A binder for this site on a protein kinase domain-containing protein from leotiomyceta has to reconcile several kinds of chemistry. Exposed nonpolar side chains lie among charged groups and open stretches of backbone, and covering the former risks stripping water from polar atoms that then need new partners.

Target sequence: MAITKPTRLADKTGSDRKPSPVTSLRDLTIIEAWDSETNTPKYVTFYLVTDDEEVYFGQSSKNKRDMTLAEYSAALEHIRDDEVYPEVPTDAQLKIAPESLDDSLAFIKRPGLNCYETMKGSNYIPRALLDETLIMEQISKSSHPNIVGYYGCRVKRGRITAILLERLDQTLTQYASTPDFQQLDKVKFIEALESAVDYLHSLGLAHNDINPDNIMVQDRKPVLIDFGSSQPFGKRLQSLGTEGWYEELFFTSEKKHDTYSLNKLREWLQKLE

Starting minibinder, 70 residues: MSIEEGLLIMPIEDGQRIEVYIGDVKNEEKIKKKVKKFNKKAAKYGLKAILFYLNDGKLYAQVQRKEKKE

Co-folded model of the target and the binder:
Amino acid sequence: MAITKPTRLADKTGSDRKPSPVTSLRDLTIIEAWDSETNTPKYVTFYLVTDDEEVYFGQSSKNKRDMTLAEYSAALEHIRDDEVYPEVPTDAQLKIAPESLDDSLAFIKRPGLNCYETMKGSNYIPRALLDETLIMEQISKSSHPNIVGYYGCRVKRGRITAILLERLDQTLTQYASTPDFQQLDKVKFIEALESAVDYLHSLGLAHNDINPDNIMVQDRKPVLIDFGSSQPFGKRLQSLGTEGWYEELFFTSEKKHDTYSLNKLREWLQKLE
Amino acid sequence: MSIEEGLLIMPIEDGQRIEVYIGDVKNEEKIKKKVKKFNKKAAKYGLKAILFYLNDGKLYAQVQRKEKKE
């Protein structure tokens, strides 16, 4: 057994572990926490994801309005890959998305870093991305016209960093407020969604979060999206359904949850002009 | 004041998601009660929970301002 020299990662004091200086606030995801008693900001947290999909996190007790770009840059610290990105499973053959795809050509779905501060050390973030990746791999073995297209995942440094999906522009929620909605054949629309759900159920999977925000509309046809709550039947759920779209709050993946949501959606469409 | 109460008076910019720790939960019945209570409060202030999730006996939500319909 060869003993390798420790990597520079453990010994670094910041030079290789710091990103290039941040040049625009638009490159950061910034979250303010407020003090309800003084009605003033308590602190901010912020995240940077580089082109190589390294993740940096920072926080400050300053108000976000009082932070300069230099202060944001100086406060960013590297997040280890294993805190946010799952390993590629050794027994999985994953579809690798073409490197030419970018945000203009595909929807790039990354780990949910909004919860990093509270979830670090818990394995929740990498597990959620892995589960959704494996679900999309299974679903996409046969294309279905009413389920979002899957280009594959992005892999860096032996880990899954993103899921690349068909870019779609308009949710059913948004579409329902447009004039074109008056032209919609609501019966055919629901039948197409039922076909998508039937396909999913034939694979032994439930969606578990069907609602108008998780249905895209293209050419007056539905496209089911967001499989972040999807699991095999009987599997314990870590994310829950959406208020108004379940009969009773549930904790296990079951086909009946999707059936209920579709019935509610049919009623919802019939009540709209 | 609870974090839940602080959230309901906190300014939330358009498109911003705020993460809220809701509380410790020891069983499904407690989870149901807390989710229902939180959703009622959020709706009063024009907010919606877009995700509830569980980790190690703790309940969390991501919250966003409801889109206005004109």

All structures and binding changes described here are computed predictions, not laboratory observations.

At the outset, the binder's first helix lies against target Leu249 and Phe251, its second strand pairs with the backbone of target Gln238 and Leu240, and a loop near its N-terminus reaches target Trp34. Each step modifies the current lead, the best design up to that point.

## Step 1: Position 19

The swap p.Glu19Val replaces a first-strand glutamate that rests against target Cys115 and Thr118 and hydrogen-bonds to the latter. Within the binder, this change increases predicted affinity for the target, and the variant becomes the current lead.

Val19 touches target Ile31 and forms backbone hydrogen bonds with target Glu32 and Trp34, while binder Tyr53 takes up a bond to target Thr118. Valine's preference for an extended backbone may encourage this pairing.

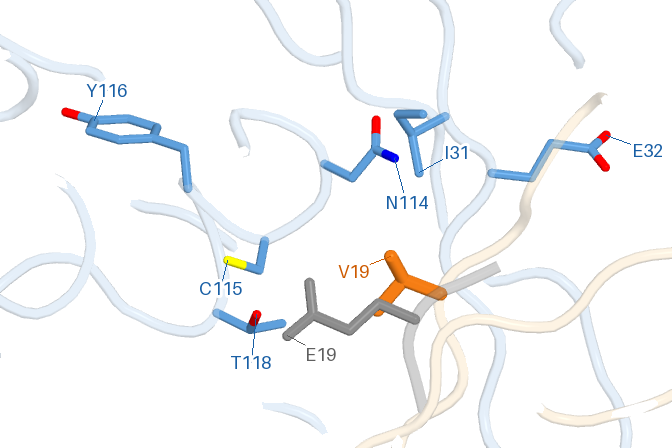
The p.Glu19Val site, with the old side chain gray, the new one orange, and target residues including Ile31, Glu32, Cys115 and Thr118 blue. These views use one predicted model apiece and draw its polar contacts as dashes; only those that persist from model to model count as bonds in the text.

## Step 2: Position 20

Next door, p.Val20Tyr enlarges a residue that contacts target Trp34 and Ser36. If this swap is applied, binding is expected to go down, so valine stays.

Tyr20 retains only the Ser36 contact. The binder shifts, and its Val19 loses hold of target Ile31 and Glu32. The ring is probably too bulky for the arrangement that valine allows.

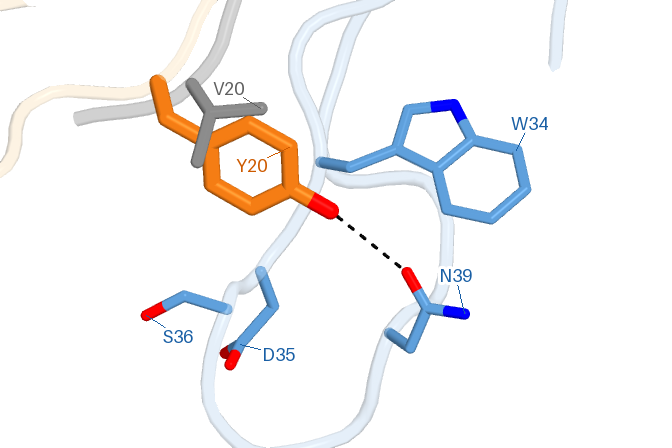
The p.Val20Tyr site beside target Trp34, Asp35 and Ser36.

## Step 3: Position 11

In the binder's loop, p.Pro11Arg replaces a proline that only grazes target Arg65. In silico, the swap should raise affinity, and it joins the current lead.

Arg11 lies against target Trp34 and bonds, backbone to backbone, with target Glu32. As the binder repositions, its Ile9 pairs with target Trp34, while its Val19 gives up target Ile31 and Glu32. Proline restricts the backbone and has no amide hydrogen to donate, so its removal may be what lets the loop align with the target strand.

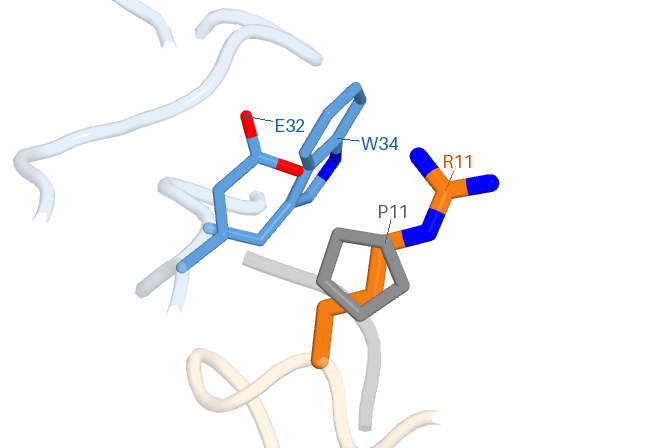
The p.Pro11Arg site near target Glu32 and Trp34, with the old binder laid onto the new pose.

## Step 4: Positions 8 and 13

Two loop swaps come together, p.Leu8Glu and p.Glu13Arg. Binder Leu8 brushes target Ser36, and binder Glu13 forms a salt bridge with target Lys64. Under this pair, modelled affinity hardly moves, and neither is kept.

Glu8 remains as peripheral as leucine, Arg13 finds no steady partner, and binder Ile9 loses its backbone bond to target Trp34. The salt bridge may be worth little, as is common for exposed ion pairs, although the two swaps could mask each other.

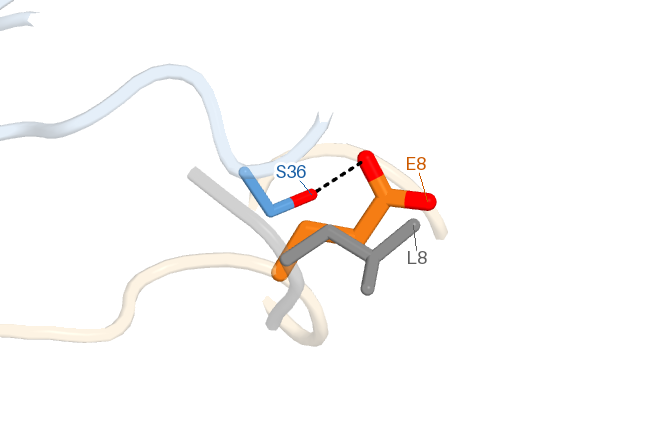
The p.Leu8Glu site beside target Ser36.

## Step 5: Position 52

Phe52, in the binder's second strand, leans on target Leu240 and pairs with its backbone. Consider p.Phe52Tyr, which is predicted to leave binding about where it is. The current lead stands.

Tyr52 preserves both interactions, though binder Lys32 and Leu54 lose contacts elsewhere. The added hydroxyl finds no target partner, which may explain the indifference.

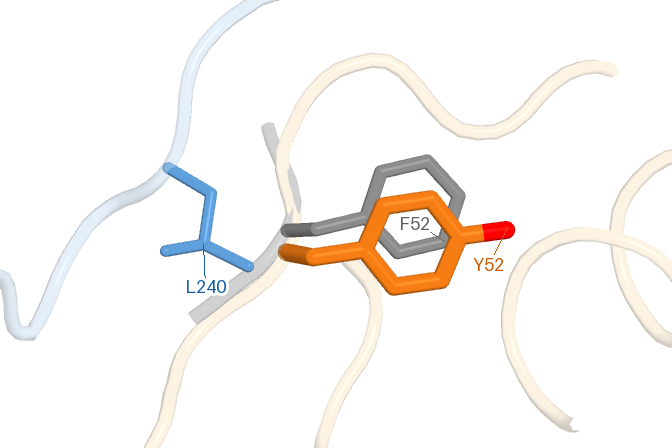
The p.Phe52Tyr site beside target Leu240.

## Step 6: Position 53

The swap p.Tyr53Trp widens a second-strand ring that now sits against target Met119 and Tyr124. If it is engineered into this binder, the target is expected to find a looser partner, so tyrosine is retained.

Trp53 touches target Cys115 and Met119 and hydrogen-bonds to target Thr118, but leaves Tyr124. The pose changes, and binder Ile9 and Arg11 lose their contacts with target Trp34. Accommodating the indole seems to disturb the fit of the loop.

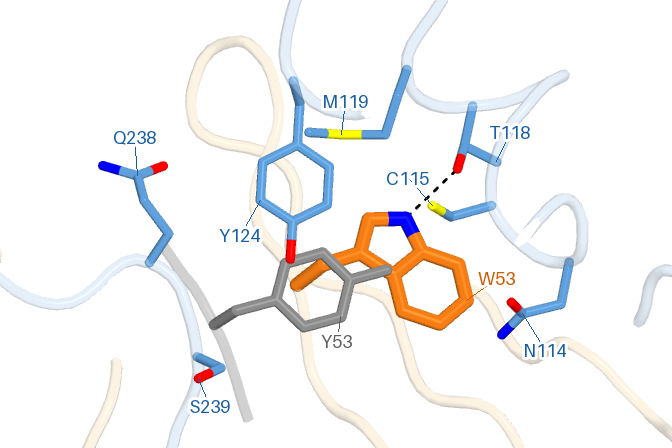
The p.Tyr53Trp site among target Cys115, Thr118, Met119 and Tyr124.

## Step 7: Positions 16 and 18

Here p.Gln16Val accompanies p.Ile18Tyr. The loop glutamine hydrogen-bonds to the backbone of target Ile30, and the first-strand isoleucine lightly touches target Ile31 and Asn114. Within the binder, the combined change sharply decreases predicted affinity, and both swaps are dropped.

Val16 meets target Ile31, while Tyr18 lies against target Glu32 and Trp34 and bonds to the Glu32 backbone. The binder moves, losing the links from its Ile9 to target Trp34 and from its Val19 to target Thr118. The missing amide, the added bulk or both could be responsible.

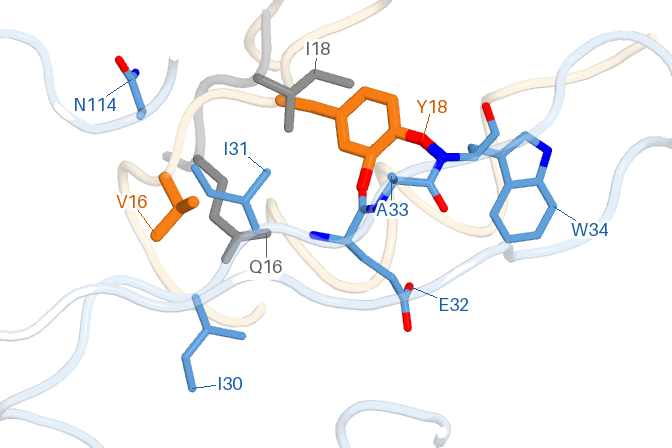
The p.Gln16Val and p.Ile18Tyr sites along target Ile30, Ile31, Glu32 and Trp34.

## Step 8: Position 54

The swap p.Leu54Ser shrinks a second-strand residue whose side chain covers target Leu240 and whose backbone bonds to target Gln238. If it is applied, computed binding goes down steeply, and the current lead keeps leucine.

Ser54 contacts target Tyr124 instead. In the altered pose, the backbone of target Leu240 pairs with binder Leu51 in place of Phe52. Leucine's nonpolar bulk probably holds the strand in register, which a small polar side chain would do poorly.

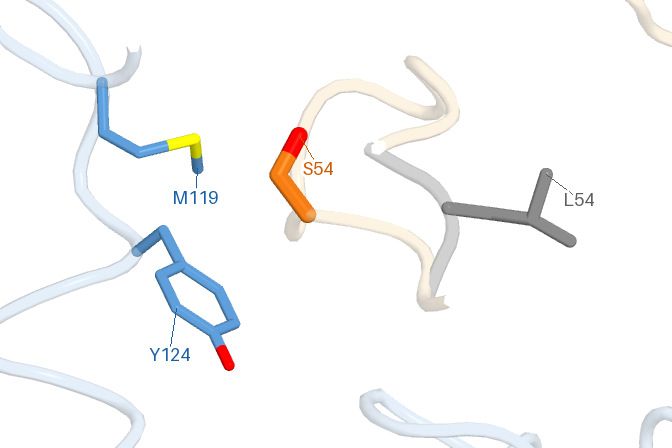
The p.Leu54Ser site near target Met119 and Tyr124, with the old binder laid onto the new pose.

## Step 9: Positions 10 and 39

This step combines p.Met10Tyr, at a loop residue touching target Ala33, with p.Asn39Arg, at a helix residue hydrogen-bonded to target Glu243. Under these swaps, predicted affinity stays roughly level, and neither is carried forward.

Tyr10 adds contact with target Ile31, and Arg39 forms a salt bridge with target Glu243. Binder residues 51 to 53 each lose some packing, however, so gains and losses may cancel.

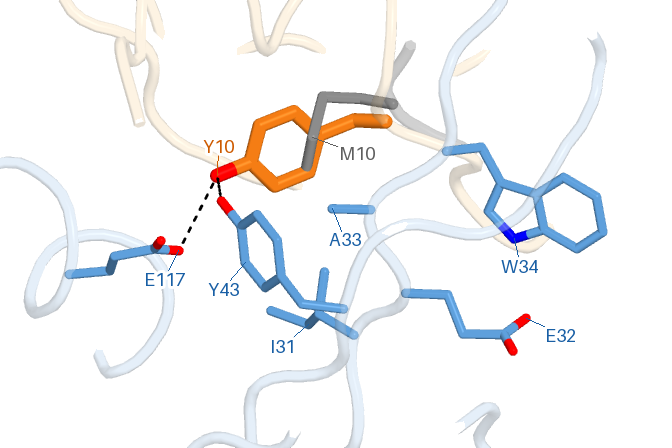
The p.Met10Tyr site near target Ile31, Ala33 and Trp34.

## Step 10: Position 11 again

With p.Arg11Leu, the loop gives up the arginine that contacts target Trp34 and the backbone of target Glu32. Under this swap, the binder's modelled affinity is essentially unmoved, and arginine remains.

Leu11 only skims target Ile31 and Glu32, but binder Leu8 and Met10 gain backbone bonds to target Ser36 and Trp34, respectively. This suggests that the earlier gain owes more to losing proline than to adding charge.

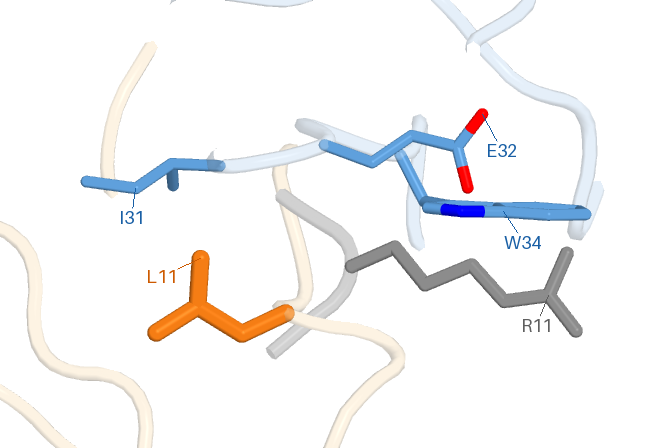
The p.Arg11Leu site near target Ile31, Glu32 and Trp34.

## Step 11: Positions 51 and 52

In the second strand, binder Leu51 rests on target Ser239, and binder Phe52 on target Leu240. Consider p.Leu51Lys together with p.Phe52Tyr, a pair predicted to improve binding. Both enter the current lead.

Lys51 forms a salt bridge with target Asp209 and hydrogen bonds with target Ser229, Ser239 and the Leu240 backbone. Tyr52 keeps its backbone pairing and now touches target Glu243. Binder Arg17 gains a salt bridge with target Asp213, and binder Ile50 a backbone bond with target Glu243, although some packing elsewhere is lost.

Because p.Phe52Tyr alone makes little difference, lysine is the likelier cause, though cooperation is possible. Its ammonium group suits an oxygen-rich cluster to which leucine's side chain can donate nothing.

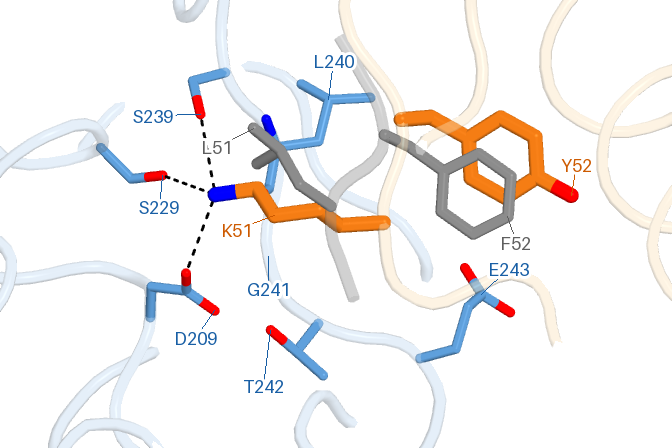
The p.Leu51Lys and p.Phe52Tyr sites among target Asp209, Ser229, Ser239, Leu240 and Glu243.

## Step 12: Position 28

The swap p.Glu28Asp shortens a helix residue that forms a salt bridge with target Arg236 and touches target Phe251. If it is engineered in, the target is predicted to find much the same partner, and the current lead is unchanged.

Asp28 maintains both contacts, so the site appears to tolerate either length of acidic side chain.

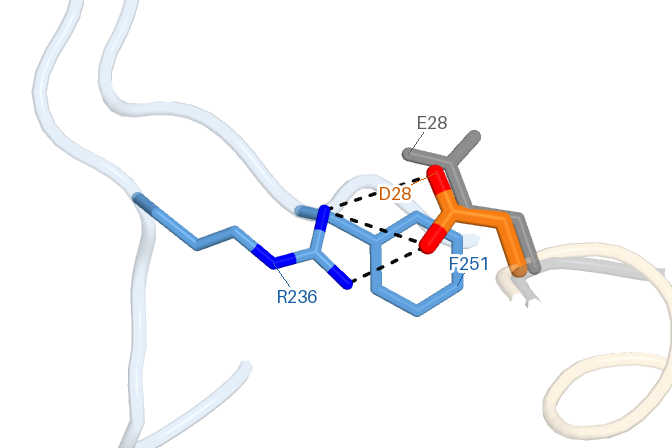
The p.Glu28Asp site beside target Arg236 and Phe251.

## Step 13: Position 9

In the loop, p.Ile9Ser replaces a residue now in only glancing contact with target Ala33, Trp34 and Ser36. Within the binder, this change does not appreciably alter computed affinity, and it is set aside.

Ser9 is similarly loose beside target Ala33, Trp34, Lys42 and Tyr43. Neither side chain seems buried enough to matter.

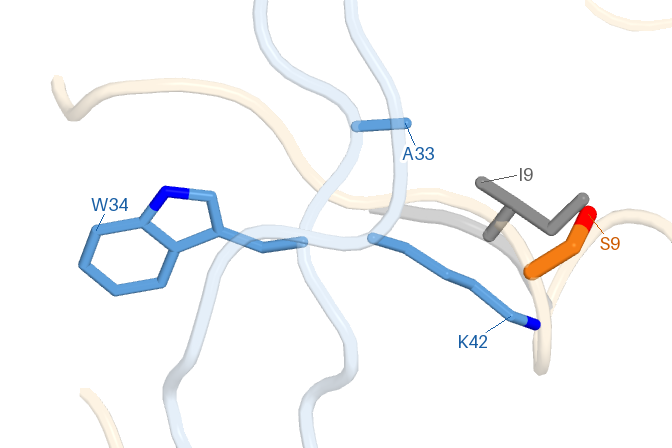
The p.Ile9Ser site near target Ala33, Trp34 and Lys42.

## Step 14: Position 55

The swap p.Asn55Asp puts a charge on a second-strand residue that touches target Tyr124 and hydrogen-bonds to target Gln238. If it is applied, binding is expected to stay about flat, so asparagine is kept.

Asp55 preserves those contacts and adds a salt bridge with target Arg127. The cost of partly desolvating the carboxylate may offset that attraction.

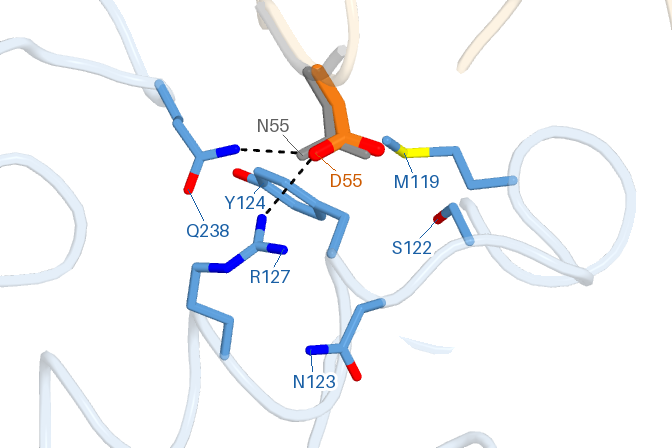
The p.Asn55Asp site among target Tyr124, Arg127 and Gln238.

## The resulting design

The best design overall carries p.Glu19Val, p.Pro11Arg, p.Leu51Lys and p.Phe52Tyr. It is predicted to bind far better than the starting design, and its interface is modelled with confidence.

Final sequence: MSIEEGLLIMRIEDGQRIVVYIGDVKNEEKIKKKVKKFNKKAAKYGLKAIKYYLNDGKLYAQVQRKEKKE

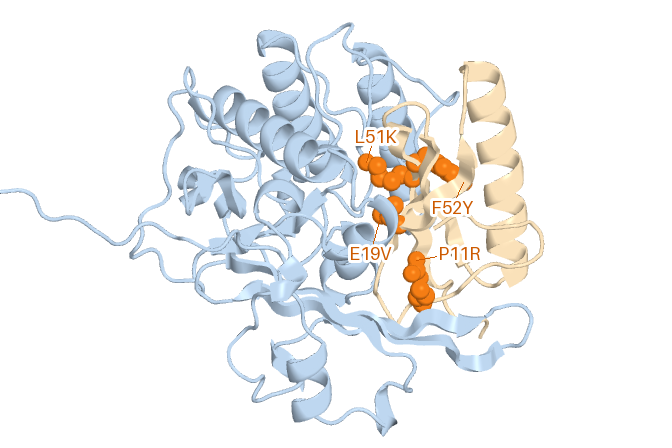
The whole final complex, with the target pale blue, the binder pale orange and the side chains that differ from the start as orange spheres.

## What this target wants

The predictions favor a binder strand, positions 50 to 54, paired with the backbone of target Gln238, Leu240 and Glu243. Along it they favor lysine at 51 for the polar cluster around target Asp209, phenylalanine or tyrosine at 52, tyrosine over tryptophan at 53, and nonpolar leucine at 54. The binder's helix covers target Leu249 and Phe251, with either acidic residue at 28 facing target Arg236.

They also favor a loop free to pair with the backbone around target Trp34, where arginine and leucine serve about equally at binder position 11. Valine is preferred to glutamate at binder position 19, which ends up beside target Cys115 and Thr118.

The choices to avoid in the binder are proline at 11, tyrosine at 20, tryptophan at 53 and, above all, serine at 54 or the combination of Val16 and Tyr18. An extra salt bridge does not ensure a predicted gain, and new side-chain contacts are a poor trade when they displace the binder from its established backbone pairing.